Q: The target is the Flavobacteriaceae bacillithiol system redox-active protein YtxJ: MGFFDKFLKADEDTSKTPKKSIDWLEVKKVNDVETILETSKRQTAIVFKHSTRCPVSRMALNRFEAEADFDNSQVAFFFLDLIQYREVSNLIAEKFQVTHQSPQIIILQNQKIIGHFSHHEIQAEVVADLIN

The starting binder is a nanobody, numbered sequentially along its chain: QVQLVESGGGLVQAGGSLRLSCAASESIDNFLFMGWFRQAPGPEREFVATILIRRDKPYYRNSVKGRFTISRDNAKNTVYLQMNNMKPEDTAVYYCAASKGSALGSAESADYWGQGTQVTVSS

Co-folded model of the target and the binder:
Amino acid sequence: MGFFDKFLKADEDTSKTPKKSIDWLEVKKVNDVETILETSKRQTAIVFKHSTRCPVSRMALNRFEAEADFDNSQVAFFFLDLIQYREVSNLIAEKFQVTHQSPQIIILQNQKIIGHFSHHEIQAEVVADLIN
Amino acid sequence: QVQLVESGGGLVQAGGSLRLSCAASESIDNFLFMGWFRQAPGPEREFVATILIRRDKPYYRNSVKGRFTISRDNAKNTVYLQMNNMKPEDTAVYYCAASKGSALGSAESADYWGQGTQVTVSS
């Protein structure tokens, strides 16, 4: 079950307008957490925590990428491989006071957490509604 | 501590309408989402509707779209669920829920729960 089941408008808009792709900034080191916070002062920072060993996480990532249509000047996207970089994932949970989930999106503005979505709740439309 | 109190449950004939209320013990502006879940006989509470409080933006389970409406009254710290054209499959205990940081799309995302109110739809 999910309240996020809807038709994608992209098929109705068969014009040649390219869909914006996400320019992921990789999060690999503890210091990258400070980069996320600093970036959030000027852009909405979206941190996607992905498990490379979990099909649910892959499906969520693929769906988010397919449905996302965000202005790169207003939103910065950060990608964390939570299997490879467990220390960074643990720091994010501790520092941001958000219980770890996989997959999970954490959304920051002005160094504050404004929301976090996990599993099937990760929907580009809901994220867009939250940040606007 | 946060309390959520549901009211408005009862018996209604198929095709009828019912309005549920959920009064919060604090300002609903303190929550990110508020919403409604329901539990028919079985183990799980299923999502019905949620509202993103700051944007007044509702989200619905597909089977209730067009029939149910979630709304709020900030002065009364209350969220409502207007249920129209009700069907026997809507029979359940309805629970109010709230979250301070999560999307409230599953029962696991709720930070607070009400006690529940029974809704029964007869044919």
């Amino acid at each position: 079950m999910g309240f996020f089941d809807k038709f994608l408008k992209a098929d109705e808009d068969t014009s040649k307008t390219p869909k914006k792709s996400i320019d992921w900034l990789e999060v690999k080191k503890v210091n990258d957490v400070e980069t996320i916070l600093e970036t959030s002062k000027r852009q909405t920072a979206i941190v996607f925590k992905h498990s490379t060993r979990c099909p649910v996480s892959r499906m969520a990532l693929n769906r988010f990428e397919a449905e996302a249509d965000f202005d790169n000047s207003q939103v910065a996207f950060f990608f964390l491989d939570l299997i490879q970089y467990r220390e960074v994932s643990n720091l994010i949970a501790e520092k941001f006071q958000v219980t770890h989930q996989s997959p999970q999106i954490i959304i920051l503005q002005n160094q504050k957490i404004i929301g976090h979505f996990s599993h099937h709740e990760i929907q580009a439309e809901v994220v867009a509604d939250l940040i606007n | 501590q946060v309390q959520l109190v549901e009211s408005g449950g009862g018996l209604v004939q198929a095709g009828g309408s019912l309005r549920l209320s959920c009064a919060a013990s604090e300002s609903i502006d303190n929550f990110l989402f508020m919403g409604w879940f329901r539990q028919a006989p079985g183990p799980e509470r299923e999502f019905v509707a949620t509202i993103l409080i700051r944007r007044d933006k509702p989200y619905y389970r597909n089977s209730v779209k067009g029939r149910f409406t979630i709304s709020r009254d900030n002065a009364k710290n209350t969220v409502y669920l207007q249920m129209n054209n009700m069907k026997p499959e809507d029979t359940a205990v309805y629970y109010c829920a709230a979250s301070k940081g999560s999307a409230l799309g599953s029962a696991e995302s709720a930070d607070y729960w009400g006690q529940g109110t029974q809704v029964t739809v007869s044919s």

How does it sit?

A: Its CDR3 lies along the target's strand at His116 and Phe117 and the following loop at His120 and Glu121. CDR2 meets the target's helix at Val126, Asp129 and Leu130. All structures and all verdicts on binding here are computed, not measured.

Q: Binder Phe33 in CDR1 grazes target Phe117 and Val126, while Ser109 in CDR3 hydrogen-bonds to Glu121. Do Phe33→Leu and Ser109→Phe together strengthen the hold?

A: No, predicted binding gets much weaker, with no reliable pose. Phenylalanine cannot replace serine's hydrogen bond, but either substitution could be responsible.

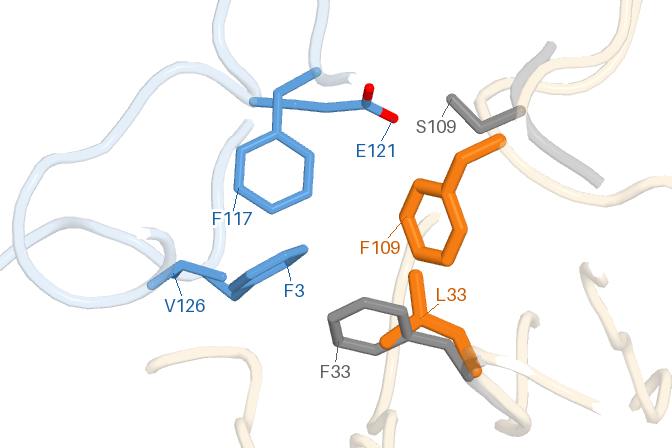
Phe33→Leu and Ser109→Phe near target Phe117, Glu121 and Val126, with old side chains gray, new ones orange and target residues blue. These views use one predicted model apiece and draw its polar contacts as dashes; the text goes by what most predictions agree on, which may be fewer bonds.

Q: In CDR3, Gly105's backbone bonds to target His120 and Glu121, and Ser106's to Glu121. True or false: Gly105→Arg with Ser106→Lys would boost affinity.

A: False; predicted affinity drops sharply, and no convincing complex forms. Positive charges might seem suited to Glu121, but this pair may disturb the loop's backbone bonding.

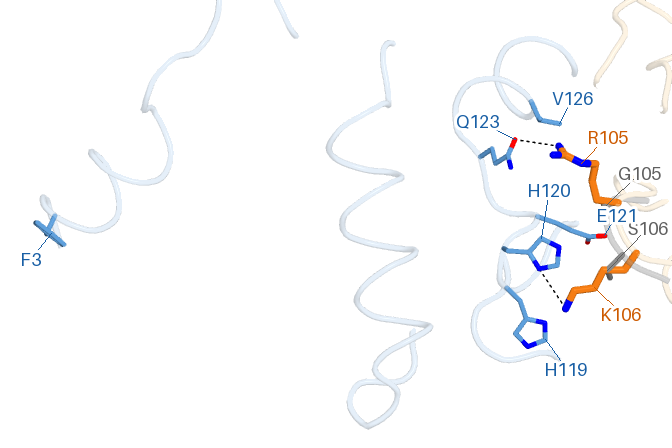
Gly105→Arg and Ser106→Lys near target His120 and Glu121.

Q: CDR1's Leu32 brushes target Ile114, Gly115 and Leu130. Imagine Leu32→Gln plus Ser106→Gly, at the serine bonded to Glu121. How would affinity compare?

A: It is predicted to be far lower, with no dependable placement. Glutamine brings polarity to a greasy patch and glycine may loosen CDR3, though their effects cannot be separated.

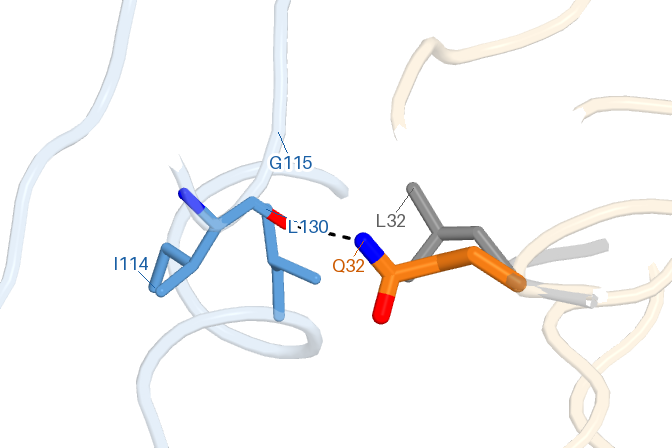
Leu32→Gln near target Ile114, Gly115 and Leu130.

Q: Leu52 in CDR2 rests against target Asp129 and Leu130. Does Leu52→Phe make the binder stick better?

A: No, it makes predicted binding much worse and leaves the pose uncertain. A rigid ring is probably too bulky against this helix.

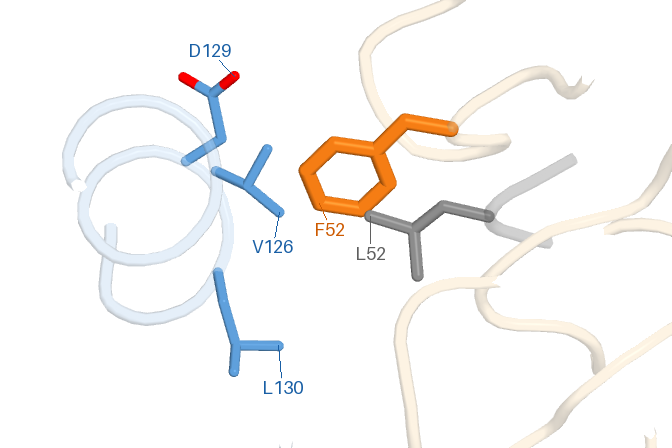
Leu52→Phe near target Asp129 and Leu130.

Q: CDR3's Gly101 hydrogen-bonds through its backbone to target His116. Is Gly101→Leu beneficial, detrimental or neutral?

A: Beneficial, by prediction, and this variant becomes the current lead. Leucine keeps the backbone pairing with His116 and adds packing against target Ile114, probably covering hydrophobic surface that glycine leaves bare.

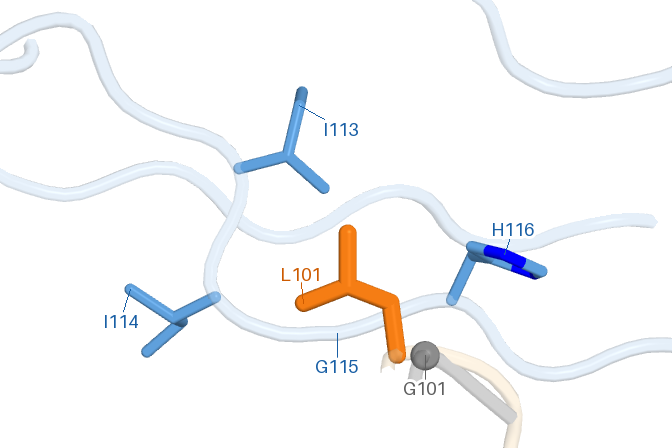
Gly101→Leu near target Ile114 and His116.

Q: In the current lead, Phe33 and CDR2's Tyr59 both lean on target Val126, and Tyr59 hydrogen-bonds to Asp129. Evaluate Phe33→Leu with Tyr59→Phe.

A: It probably underperforms the current lead by far, lacking a credible pose. Losing the hydroxyl that bonds to Asp129 is a plausible cause, but so is shrinking Phe33.

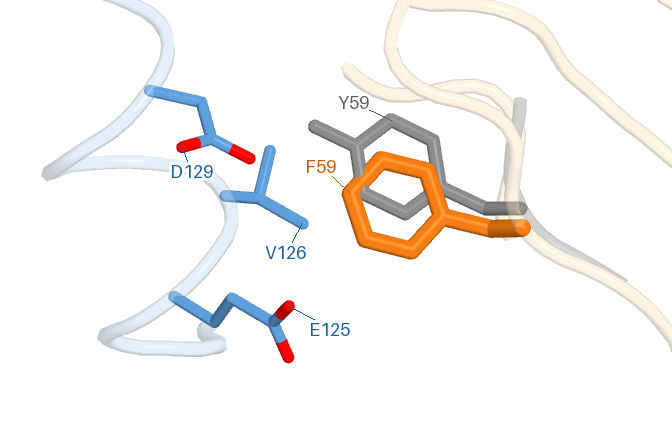
Tyr59→Phe near target Val126 and Asp129.

Q: Does Tyr59→Ser alone, at that same contact with target Val126 and Asp129, strengthen the hold?

A: No, computed binding is much weaker, and the binder finds no settled position. Serine has a hydroxyl but is probably too short to reach Asp129 or cover Val126.

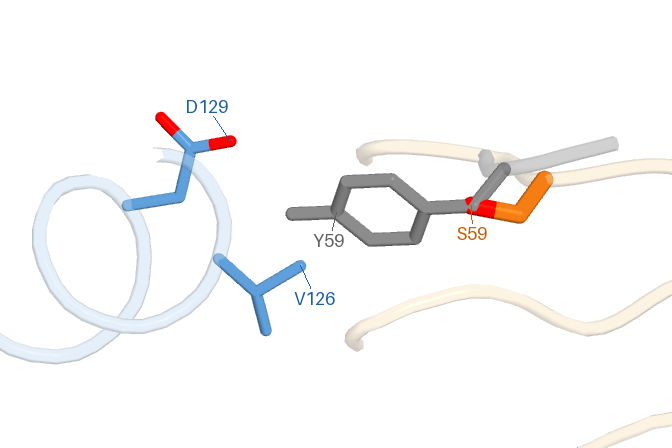
Tyr59→Ser near target Val126 and Asp129.

Q: In CDR2, Arg54 bonds to the backbone of target Leu130, while Arg55 bonds to that of Asp129 and touches Asn132. True or false: Arg54→Ser with Arg55→Tyr would boost affinity.

A: False; expected affinity falls steeply, without a trustworthy pose. Helix ends expose carbonyl oxygens that suit positive side chains, so removing both arginines may leave this one unanchored.

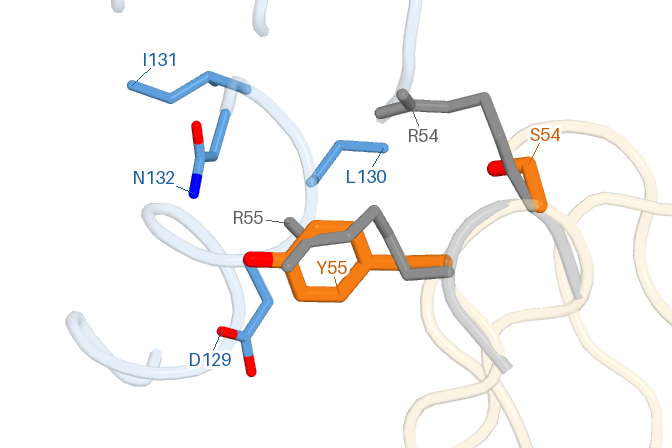
Arg54→Ser and Arg55→Tyr near target Asp129, Leu130 and Asn132.

Q: Imagine instead Arg55→Lys, at that contact with target Asp129 and Asn132, plus Ser102→Lys in CDR3, where serine skims His116. How would affinity compare?

A: Predicted affinity is higher, and both substitutions enter the current lead. Lys55 bonds to the backbone of target Asn132, and Lys102 lies against His116. Binder Phe33 also gains packing on Phe117, and Leu101 on Gly115, although Ala103 loses a backbone bond to His116. Closer packing along the strand may explain the gain, but neither lysine can claim it alone.

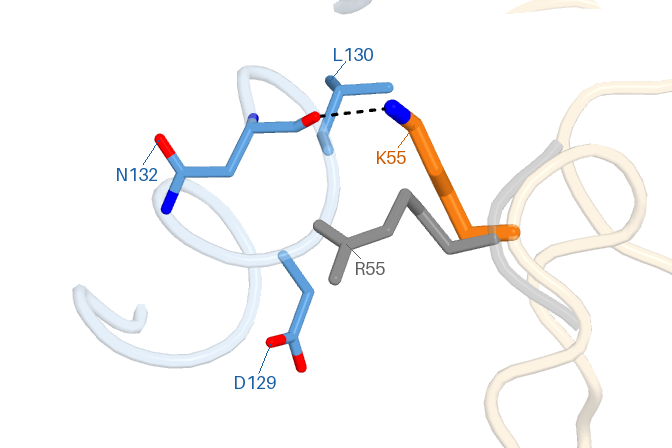
Arg55→Lys near target Asp129, Leu130 and Asn132.

Q: Binder Arg54 now has no lasting target contact, and Gly105's backbone bonds to Glu121. Does Arg54→Ser with Gly105→Met make it stick better?

A: Yes, predicted binding improves, and this becomes the current lead. Ser54 makes no stable contact either, while Met105 packs against target Glu121 and forms backbone bonds to His120 and Glu121. The contacts point toward methionine, though the pairing leaves that unproven. Serine's acceptance here also suggests that the earlier loss with Arg55→Tyr involves position 55.

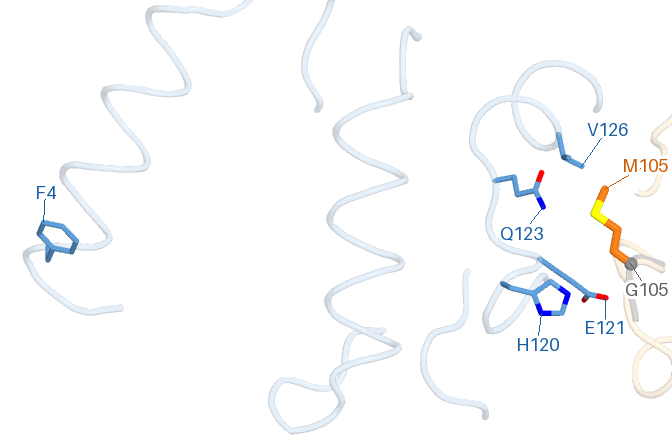
Gly105→Met near target His120 and Glu121.

Q: Binder Lys102 rests on target His116, and Met105 engages His120 and Glu121. Choose a label for Lys102→His with Met105→His: beneficial, detrimental or neutral.

A: Strongly detrimental, as modelled. His102 still meets target His116. His105 keeps its Glu121 contacts and touches Val126, but loses the backbone bond to His120. The ring may shift the loop, although that small change does not clearly explain so large a drop.

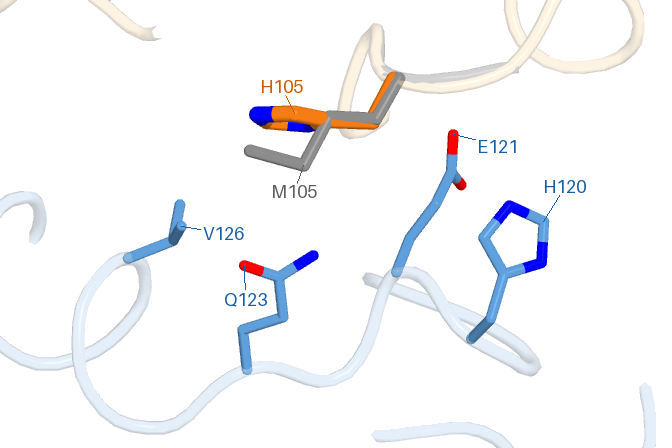
Met105→His near target His120, Glu121 and Val126.

Q: Binder Leu101 now covers the target's strand from Ile113 to His116 and pairs with His116's backbone. Evaluate Leu101→Ile.

A: It probably matches the current lead, which stays. Isoleucine keeps the same contacts, suggesting that either branched hydrophobic shape fits.

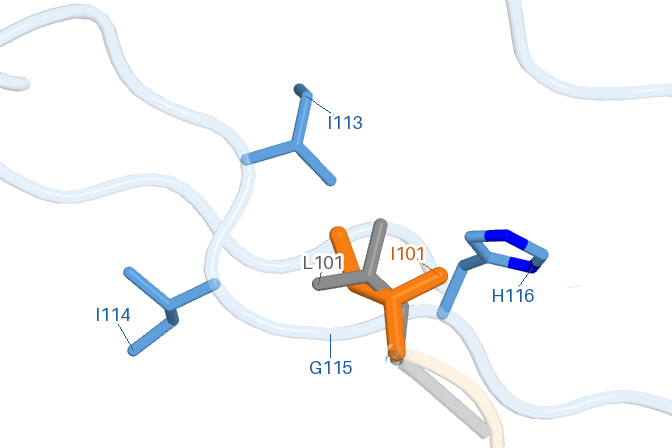
Leu101→Ile near target Ile113, Ile114, Gly115 and His116.

Q: Does Met105→Tyr alone, where methionine engages target His120 and Glu121, strengthen the hold?

A: No, predicted binding gets weaker. Like histidine, tyrosine keeps Glu121 and reaches Val126 but loses the backbone bond to target His120. Binder Leu101 also stops packing against His116. A ring here seems to displace CDR3, so the added contact does not pay.

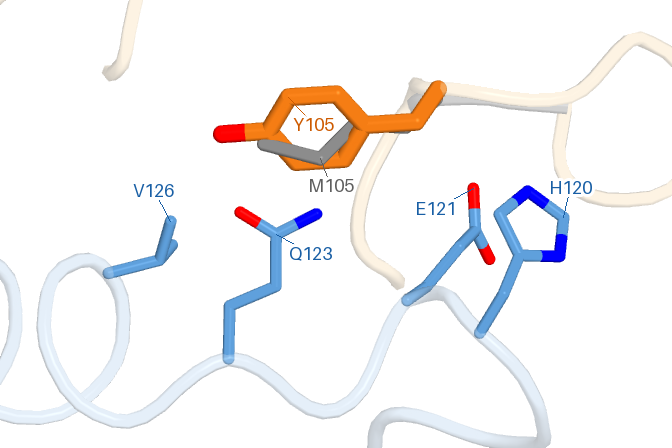
Met105→Tyr near target His120, Glu121 and Val126.

Q: Binder Leu32 lightly touches target Ile114, Gly115, Phe117 and Leu130, and Lys102 rests on His116. True or false: Leu32→Ile with Lys102→Pro would boost affinity.

A: False; computed affinity plunges, and no reliable pose emerges. Proline restricts the backbone and could distort the neighboring pairing with His116, though isoleucine may contribute too.

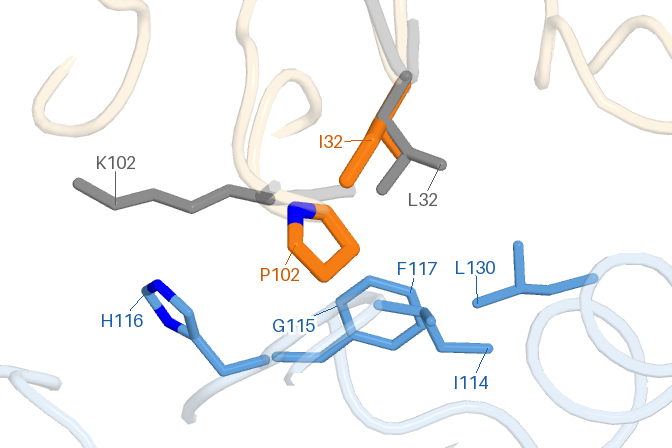
Leu32→Ile and Lys102→Pro near target Ile114, His116, Phe117 and Leu130.

Q: Imagine changing only Leu52→Met, where leucine meets target Asp129 and Leu130. How would affinity compare?

A: Predicted affinity is roughly unchanged, so leucine stays. Methionine makes the same contacts, presumably bending to fit where phenylalanine cannot.

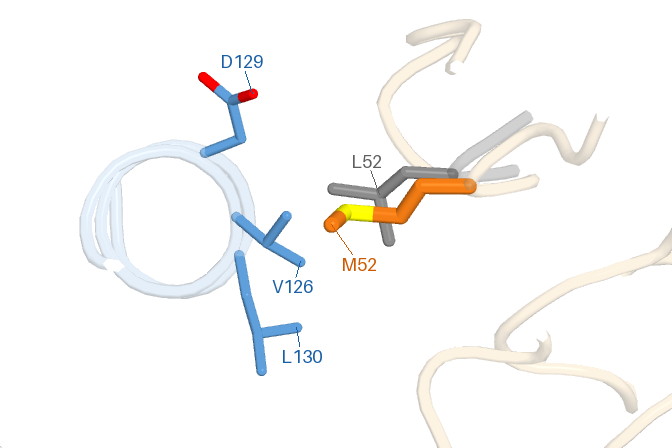
Leu52→Met near target Asp129 and Leu130.

Q: Binder Tyr59 holds target Val126 and Asp129, and Leu101 spans Ile113 to His116. Does Tyr59→Asn with Leu101→Tyr make it stick better?

A: No, predicted binding is much worse. Asn59 makes no persistent contact. Tyr101 keeps the His116 pairing but loses Ile114, and binder Met105 loses its bond to His120. Shortening residue 59 probably hurts, as it does with serine, but Tyr101 may share the blame.

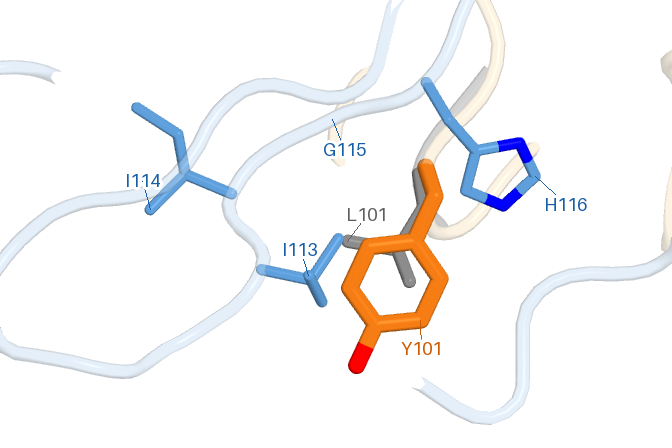
Leu101→Tyr near target Ile113, Ile114, Gly115 and His116.

Q: Which design is best overall?

A: The one carrying Arg54→Ser, Arg55→Lys, Gly101→Leu, Ser102→Lys and Gly105→Met. It is predicted to bind far better than the start, with a confidently modelled interface.

Its sequence is: QVQLVESGGGLVQAGGSLRLSCAASESIDNFLFMGWFRQAPGPEREFVATILISKDKPYYRNSVKGRFTISRDNAKNTVYLQMNNMKPEDTAVYYCAASKLKALMSAESADYWGQGTQVTVSS

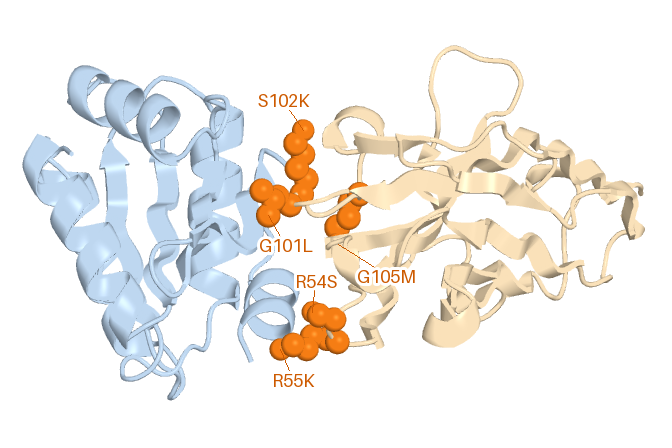
The final complex, with the target pale blue, the binder pale orange and side chains that differ from the start as orange spheres.

Q: What does this target want from a binder?

A: Along the target's strand, the predictions favor leucine or isoleucine at binder position 101, covering Ile114 and pairing with His116's backbone, with Lys102 alongside and Phe33 on Phe117. At the target's His120 and Glu121, they favor flexible methionine at binder position 105, with Ser106 and Ser109 retained to hydrogen-bond to Glu121.

Against the target's helix, they favor binder Tyr59 bridging Val126 and Asp129, leucine or methionine at 52, Lys57 in its salt bridge with Asp129, and lysine at 55 bonding to the backbone of Leu130 and Asn132. Position 54 appears not to need arginine.

They disfavor rings at binder positions 52 and 105 and a short side chain at 59. Proline at 102 and replacements of Leu32, Phe33, Ser106 or Ser109 also look risky, though that evidence comes only from paired substitutions.